# Nanobody variants against a FeoA-like protein

The target was a bacterial ferrous iron transporter FeoA-like domain-containing protein.

Target sequence: MLNIKNGEMNKAYKIKRMDIANENMLYRLSAFGLTDDAIITIKQKCLFKGPCIIEVNGQQLSIRHCDACSIALEE

Starting nanobody, numbered sequentially along the chain: DVQLVESGGGLVQAGGSLRLSCAASGFTFDNYPMYWGRQAPGKGREWVSGITPNGNLPAYASSVKGRFTISRDNAKNTLYLQMNNLKPEDTALYYCARLSVREVMGSDYWGQGTQVTVSS

This is the structural model for those sequences.
């Protein structure tokens, strides 16, 4: 499944869905602009279970490895 | 020193309106996502509304969607919450909060809050 962890760097993706059960986490992500249908670009891959860096809404954001795996992308 | 100072609370009848303000100082305000939370007596904290650093993407909890409007004026370092059609269940201490600049799981910083009391 295509997600933030395994997507290509420097390619624009639209978020397909966020498979995150924690409501408070979804609210936090929304304040960073990370919602369904948001356009993101991966700027640094998740290496060695560390965070990855994406760009969304003109800002860079550090995403935990587990959250990156749970955020599905469209091509 | 990071400071968040809320104001605009008060006593209002059901159906009424209030506008809350949160004056921010001690940090570069327009770099930070912000949100409003509230805490009713005897209950845990509840997320109410959040907004992106540049103000272009507001979000709302389902209980307030359509009634509350979040906004920010980055030139004045101020976060706002326009609350319309208030209900007794909106009675709570309302606080603004600052998220981390670049980390989803970063530490939040809260103000002390402003009391909103809605009579029936």
């Amino acid at each position: 499944m295509l997600n933030i962890k395994n997507g290509e760097m420097n390619k624009a993706y639209k978020i397909k869905r966020m498979d995150i059960a924690n409501e408070n986490m979804l609210y936090r992500l929304s304040a960073f602009g990370l919602t369904d249908d948001a356009i993101i670009t991966i700027k640094q891959k998740c290496l060695f279970k560390g965070p990855c860096i994406i760009e969304v809404n003109g800002q860079q954001l550090s995403i935990r490895h587990c959250d990156a795996c749970s955020i599905a992308l469209e091509e | 020193d990071v400071q968040l100072v809320e104001s605009g609370g008060g006593l209002v009848q059901a159906g009424g309106s209030l506008r809350l303000s949160c004056a921010a100082s001690g940090f570069t305000f327009d770099n930070y996502p912000m949100y409003w939370g509230r805490q009713a007596p005897g209950k845990g904290r509840e997320w109410v509304s959040g907004i992106t650093p540049n103000g272009n993407l507001p979000a709302y909890a389902s209980s307030v969607k359509g009634r509350f409007t979040i906004s920010r004026d980055n030139a004045k370092n101020t976060l706002y919450l326009q609350m319309n059609n208030l209900k007794p269940e909106d009675t709570a201490l309302y606080y603004c909060a600052r998220l981390s600049v670049r980390e989803v799981m970063g530490s939040d910083y809260w103000g002390q809050g402003t009391q909103v009391t809605v009579s029936s």

All structures and binding outcomes here were predicted, with no measurements behind them.

## 1. E103D

E103D shortened a CDR3 glutamate that only grazed the target's Phe32, Leu61 and Ser62. The model said the swap strengthened the interface, and this variant became the parent sequence. Asp103 settled against target Ser62, perhaps because the shorter side chain fitted beside that strand with less flexibility to give up.

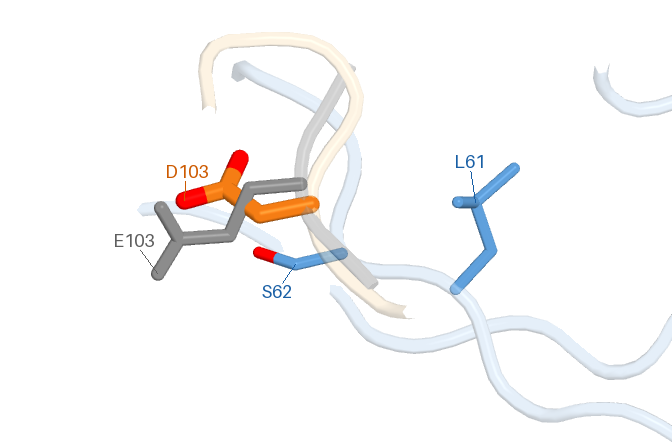
E103D with target Leu61 and Ser62, showing the old side chain in gray, the new one in orange and target residues in blue. The close-ups each come from a single predicted structure, whose polar contacts are dashed; the discussion ignores those that don't recur across predictions.

## 2. S100D

S100D put a charge on a CDR3 position that made only glancing contact with target Phe32. Following the swap, the target was predicted to be bound far worse than by the parent sequence, so serine stayed. No reliable complex emerged to inspect. The loop, as it then stood, may have accommodated a larger, charged group poorly.

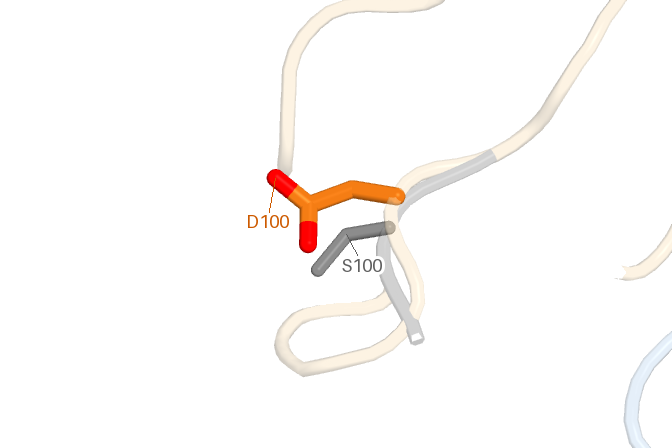
S100D, with no target residue near enough to draw.

## 3. D108Y

D108Y replaced the CDR3 aspartate that formed a salt bridge with target Arg28. In this model, the swap appeared to leave the nanobody much worse at binding, and it was dropped. The variant could not be placed on the target with confidence. Tyrosine is bulky and neutral, so losing the charge pair with that helical arginine was a likely cause.

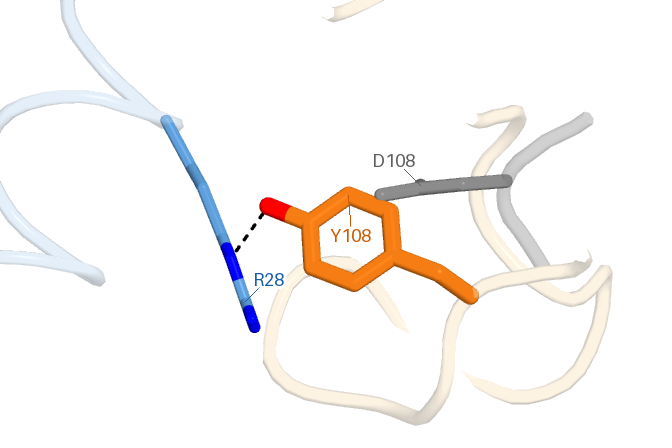
D108Y beside target Arg28.

## 4. V101F

V101F enlarged a CDR3 residue that brushed the target's Phe32, Gln59, Gln60 and Leu61. In predicted binding, the variant was superior to the parent sequence and replaced it. Phe101 itself found no lasting contact, but its neighbor Arg102 now lay against target Gln60. Any benefit was probably indirect, through the way the loop sat.

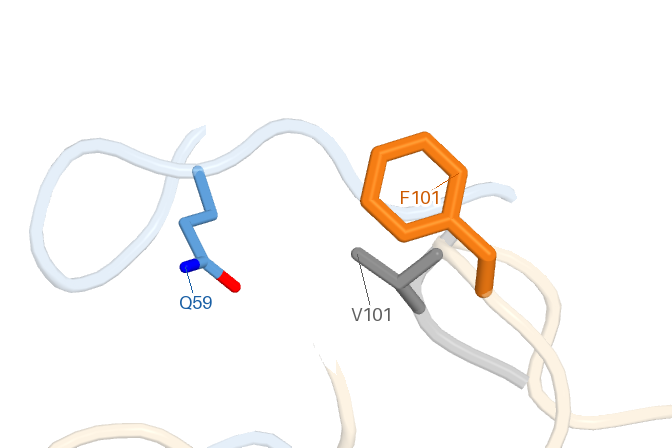
V101F near target Gln59.

## 5. S100N

S100N exchanged the serine at the edge of target Phe32 for a neutral amide. The model indicated a greatly weakened interface, and the parent sequence stood. Again there was no trustworthy pose. Since asparagine carries no charge, size or backbone preference seemed a better explanation than charge alone for this loop's intolerance.

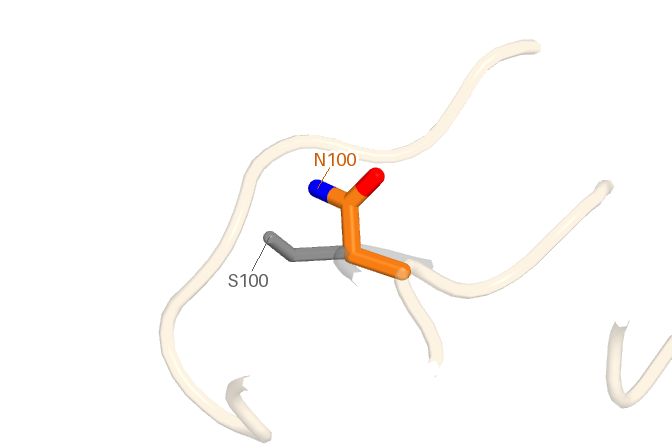
S100N, with no target residue within drawing range.

## 6. P33A

P33A removed a CDR1 proline that rested on target Ala31 and Phe32. After the swap, the target was expected to be bound about as well as by the parent sequence, which was retained. Ala33 held on to target Ala31 only. Meanwhile, binder Thr52 moved from target Ala31 to Phe32, and binder Asn56 gained a hydrogen bond to target Asn57, so CDR2 may have made up the loss.

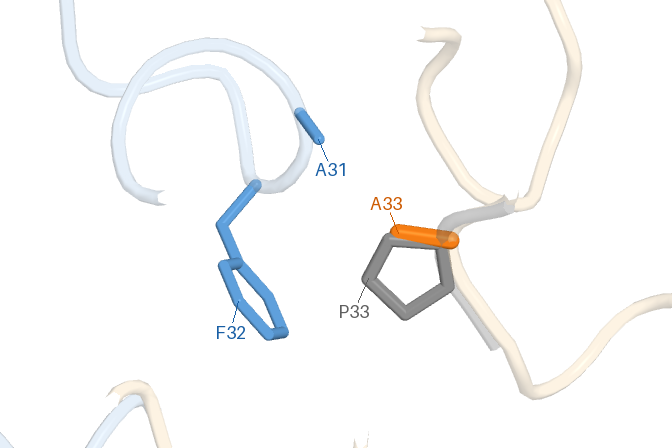
P33A with target Ala31 and Phe32.

## 7. T52N

T52N changed the CDR2 threonine that sat against target Ala31. The modelled nanobody appeared worse at binding, and the swap was not kept. Asn52 only skimmed the target's Ala31 and Asn57. A polar amide probably suited the alanine's small nonpolar surface less well than threonine, with its methyl group, had.

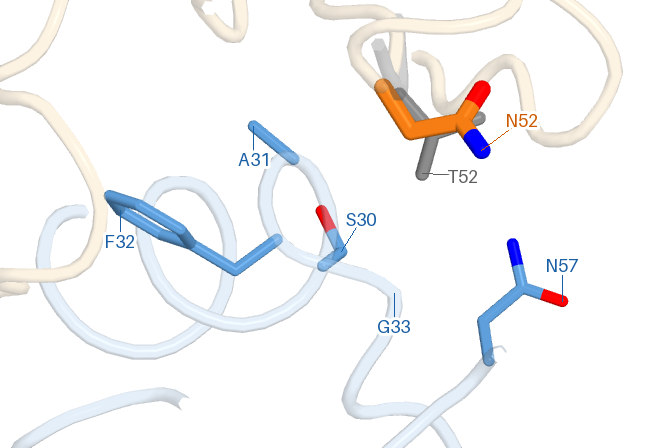
T52N among target Ser30, Ala31, Phe32, Gly33 and Asn57.

## 8. P53F

P53F put an aromatic ring in place of a CDR2 proline that scarcely reached target Ala31 and Gln59. For binding the target, the variant was computed to be superior, and it became the parent sequence. Phe53 lay against target Asn57 and Gln59, and binder Asn56 gained a hydrogen bond to that same asparagine. The ring likely spanned a gap that proline could not, offering a broad face to the flat amide groups.

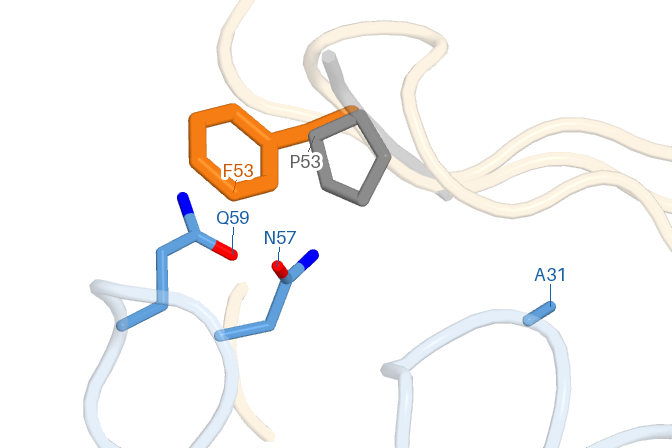
P53F with target Ala31, Asn57 and Gln59.

## 9. S100D

S100D was tried again, now alongside Phe53 and Phe101, with the serine still just brushing target Phe32. According to the model, it weakened the interface, and it was set aside. Asp100 made the same faint contact, while binder Arg102 came away from target Gln60. That suggested a disturbance of the loop more than a direct clash with the target.

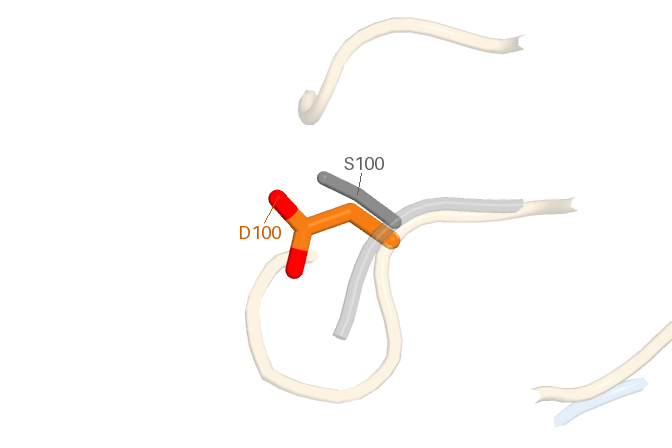
S100D, with no target residue close enough to show.

## 10. R102S

R102S trimmed the CDR3 arginine that leaned on target Gln60 and shared a backbone-to-backbone hydrogen bond with target Ser62. Following the swap, predicted binding was about equal to that of the parent sequence, so arginine remained. Ser102 kept the backbone bond but not the Gln60 contact. Binder Asp103 closed onto target Ser62, while binder Val104 left target Met25. The long, charged side chain seemed dispensable, as would fit a bond made by the main chain.

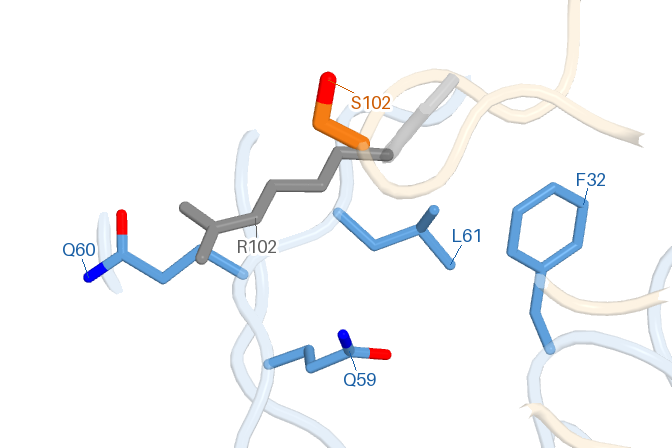
R102S with target Phe32, Gln59, Gln60 and Leu61.

## 11. L57T/S100D/F101N

L57T/S100D/F101N changed three binder residues on the fringe of the interface: Leu57 by target Gly33 and Asn57, Ser100 by target Phe32, and Phe101 by target Gln59. In this model, the combination appeared to leave the nanobody better at binding, and all three swaps entered the parent sequence.

Thr57 had no persistent contact, Asp100 grazed target Phe32, and Asn101 lightly touched target Phe32, Gln60 and Leu61. Elsewhere, the binder's framework Ala61 met target Tyr27 and its Asp103 settled on target Ser62. The binder's Asn56 lost its hydrogen bond to target Asn57, and its Arg102 and Val104 drew back from target Gln60 and Met25, respectively.

No single swap could be credited. Aspartate at 100 had twice been unfavorable alone, so its effect may have depended on its neighbors, perhaps with Asn101 easing the turn, or the other swaps may simply have outweighed its cost.

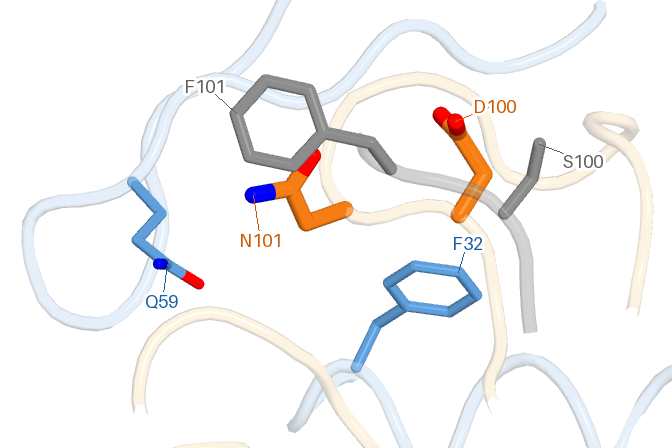
F101N and S100D with target Phe32 and Gln59.

## 12. I51Y/F53I/D108E

I51Y/F53I/D108E altered binder Ile51, which hardly touched target Ala31, along with the ring on target Asn57 and Gln59 and the aspartate paired with target Arg28. In predicted binding, the variant was far inferior to the parent sequence and was discarded. It gave no dependable pose. Losing the ring and lengthening the salt-bridging side chain were both plausible causes, as was the added bulk at 51.

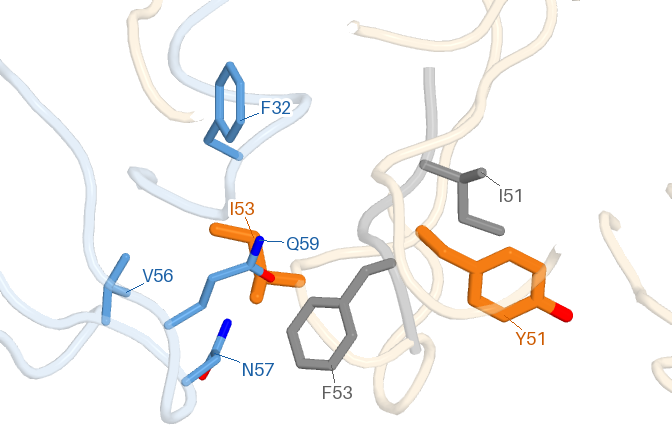
F53I and I51Y with target Phe32, Val56, Asn57 and Gln59.

## 13. M34L

M34L exchanged a CDR1 methionine in marginal contact with target Ala31. The model said the interface remained about as strong, and the parent sequence was unchanged. Leu34 made the same slight contact. This position usually points into the nanobody core, where a similar hydrophobic residue could presumably serve.

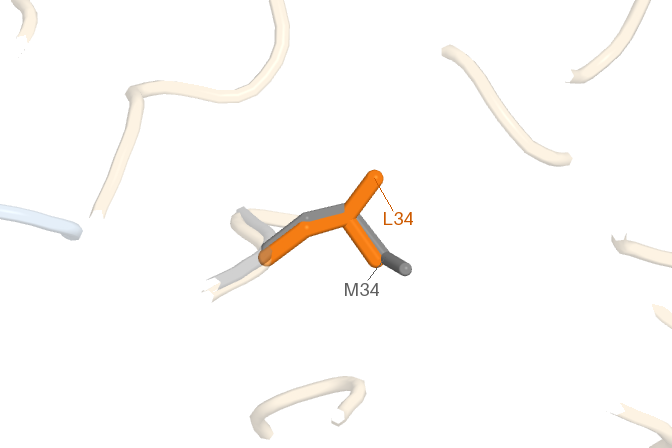
M34L, with no target residue near enough to appear.

## 14. M34F/F53P/M105Y

M34F/F53P/M105Y enlarged the methionine near target Ala31, removed the ring lying on target Asn57 and Gln59, and replaced the CDR3 methionine resting on target Met25 and Arg64. After these swaps, the target was expected to be bound much worse than by the parent sequence, and none was kept.

Tyr105 preserved the methionine's contacts and added hydrogen bonds to the target's Asp67 and Arg64 backbone, while Phe34 and Pro53 only grazed target Ala31. However, binder Asn31 lost a backbone hydrogen bond to target Gln59, and binder Arg102 and Asp103 both let go of target Ser62. Those losses, with the missing ring at 53, probably outweighed the new bonds, though the blame could not be divided.

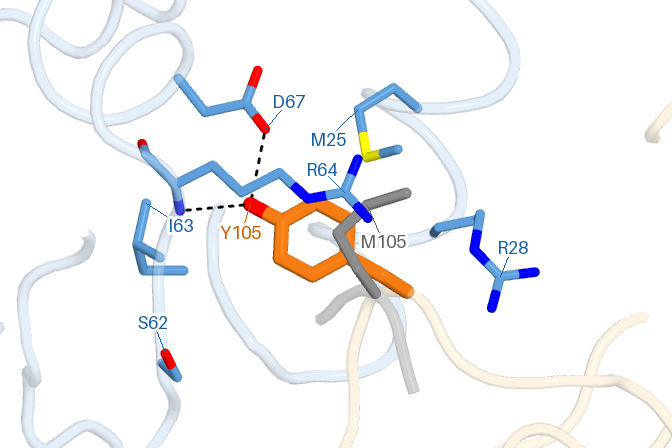
M105Y with target Met25, Arg28, Ser62, Ile63, Arg64 and Asp67.

## 15. T52A/R102Y/D108R

T52A/R102Y/D108R shortened the threonine that skirted target Ser30 to Gly33 and Asn57, replaced the arginine whose backbone bonded to target Ser62, and reversed the charge facing target Arg28. The modelled nanobody appeared far worse at binding, so the parent sequence stood.

The nanobody shifted on the target. Tyr102 lodged among target Met25, Arg28, Leu29, Phe32, Leu61, Ile63 and Asp67, with hydrogen bonds to Arg28, Arg64 and Asp67. Ala52 met target Ala31, and nearby binder residues gained contacts along the helix. But Arg108 had no steady partner, binder Phe53 left target Gln59, and the framework's Trp47 and Ala61 came off target Tyr27. Repulsion between the two arginines may have driven the shift, although this variant did not isolate it.

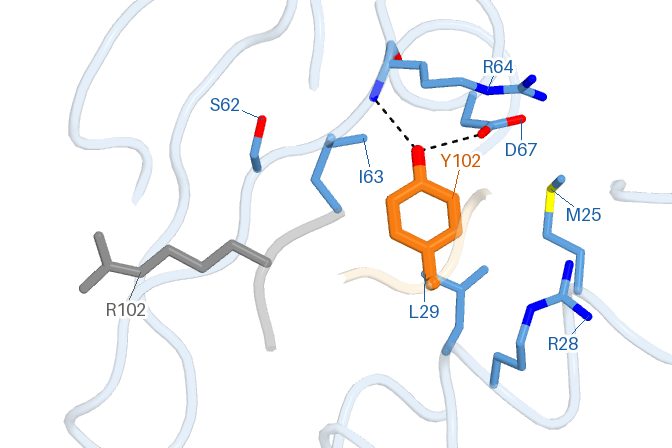
R102Y, with the old binder laid onto the new pose, among target Met25, Arg28, Leu29, Ser62, Ile63, Arg64 and Asp67.

## 16. R102G

R102G removed the side chain from the residue whose backbone paired with target Ser62. For binding the target, the variant was computed to be inferior to the parent sequence, and it was dropped. Gly102 kept that hydrogen bond, so the contacts did not explain the result. Since serine had been tolerated earlier, glycine may have made the loop too flexible.

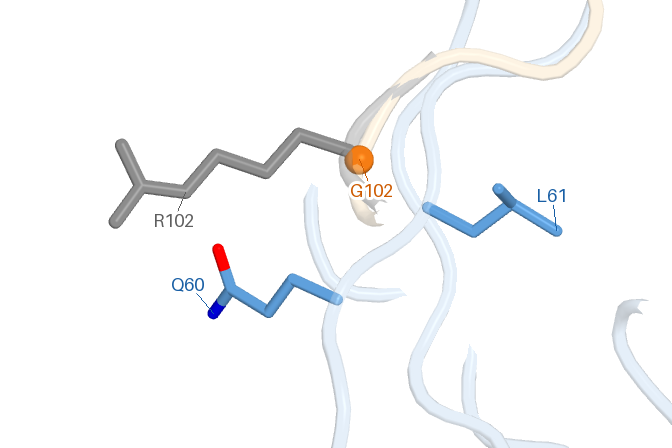
R102G near target Gln60 and Leu61.

## 17. D103V

D103V placed a branched hydrophobic residue where aspartate lay against target Ser62. The model indicated a weaker interface, and aspartate stayed. Val103 still touched that serine, but binder Asn31 lost its backbone hydrogen bond to target Gln59. With aspartate preferred over both glutamate and valine, a short polar side chain seemed to suit this part of the loop.

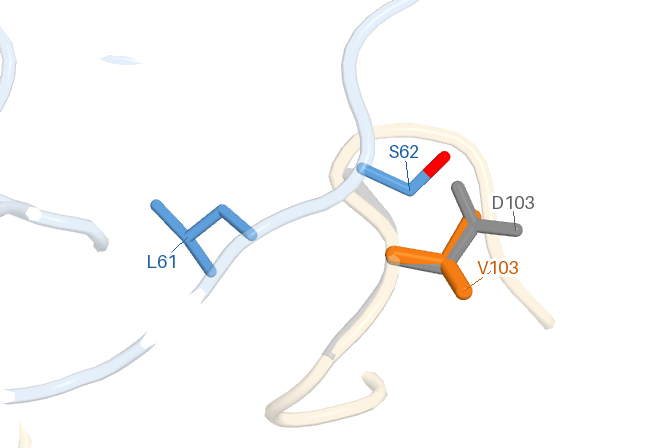
D103V beside target Leu61 and Ser62.

## 18. V104Y

V104Y enlarged the CDR3 valine that nestled against target Leu29, Phe32 and Leu61 while its backbone hydrogen-bonded to target Arg28 and Ser62. Following the swap, the target was predicted to be bound worse than by the parent sequence, so valine was kept.

Tyr104 retained the hydrophobic contacts and the Arg28 bond, reached target Met25 and Ile63, and hydrogen-bonded to the target's Asp67 and Arg64 backbone. Binder Thr52 also met target Phe32. Yet the backbone bond from position 104 to target Ser62 disappeared, as did binder Asp103's contact there. The larger ring may have levered the loop away from the strand.

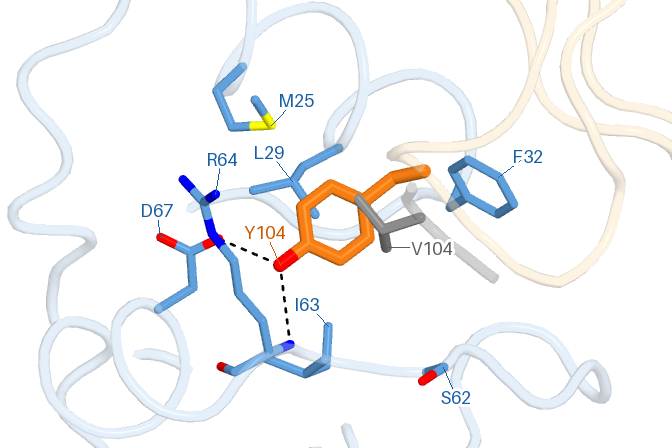
V104Y among target Met25, Leu29, Phe32, Ser62, Ile63, Arg64 and Asp67.

## The best design and what the target favored

Variant 11 was the best overall, with a confidently modelled interface and far better predicted binding than the start. Its net changes were P53F/L57T/S100D/V101N/E103D.

Final sequence: DVQLVESGGGLVQAGGSLRLSCAASGFTFDNYPMYWGRQAPGKGREWVSGITFNGNTPAYASSVKGRFTISRDNAKNTLYLQMNNLKPEDTALYYCARLDNRDVMGSDYWGQGTQVTVSS

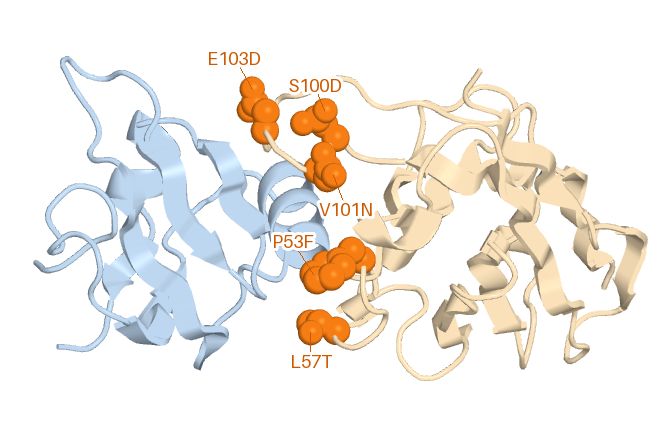
The whole final complex, with the target in pale blue, the binder in pale orange and side chains that differ from the start as orange spheres.

The predictions favored a CDR3 that engaged the target's helix and its Ser62 strand together. That meant a compact hydrophobic Val104 against target Leu29, Phe32 and Leu61, and backbone bonds from positions 102 and 104 to target Ser62. Arginine or serine served at 102, and aspartate did best at 103. Target Arg28 took a salt bridge from binder Asp108 and backbone bonds from Val104 and Gly106. Binder Leu99 covered target Arg28 and Phe32, while binder Met105 covered target Met25 and Arg64.

Outside CDR3, the models favored an aromatic ring at 53 against target Asn57 and Gln59. Binder Trp47 and Ala61 rested on target Tyr27, though neither was varied, and proline or alanine at 33 suited target Ala31.

The predictions argued against asparagine at 52, glycine at 102, valine at 103 and tyrosine at 104. Every variant that replaced Asp108 fared far worse, and changing Ser100 was tolerated only in combination. Extra side-chain contacts did not improve predicted binding when the backbone pairing with target Ser62 or the salt bridge to target Arg28 was given up.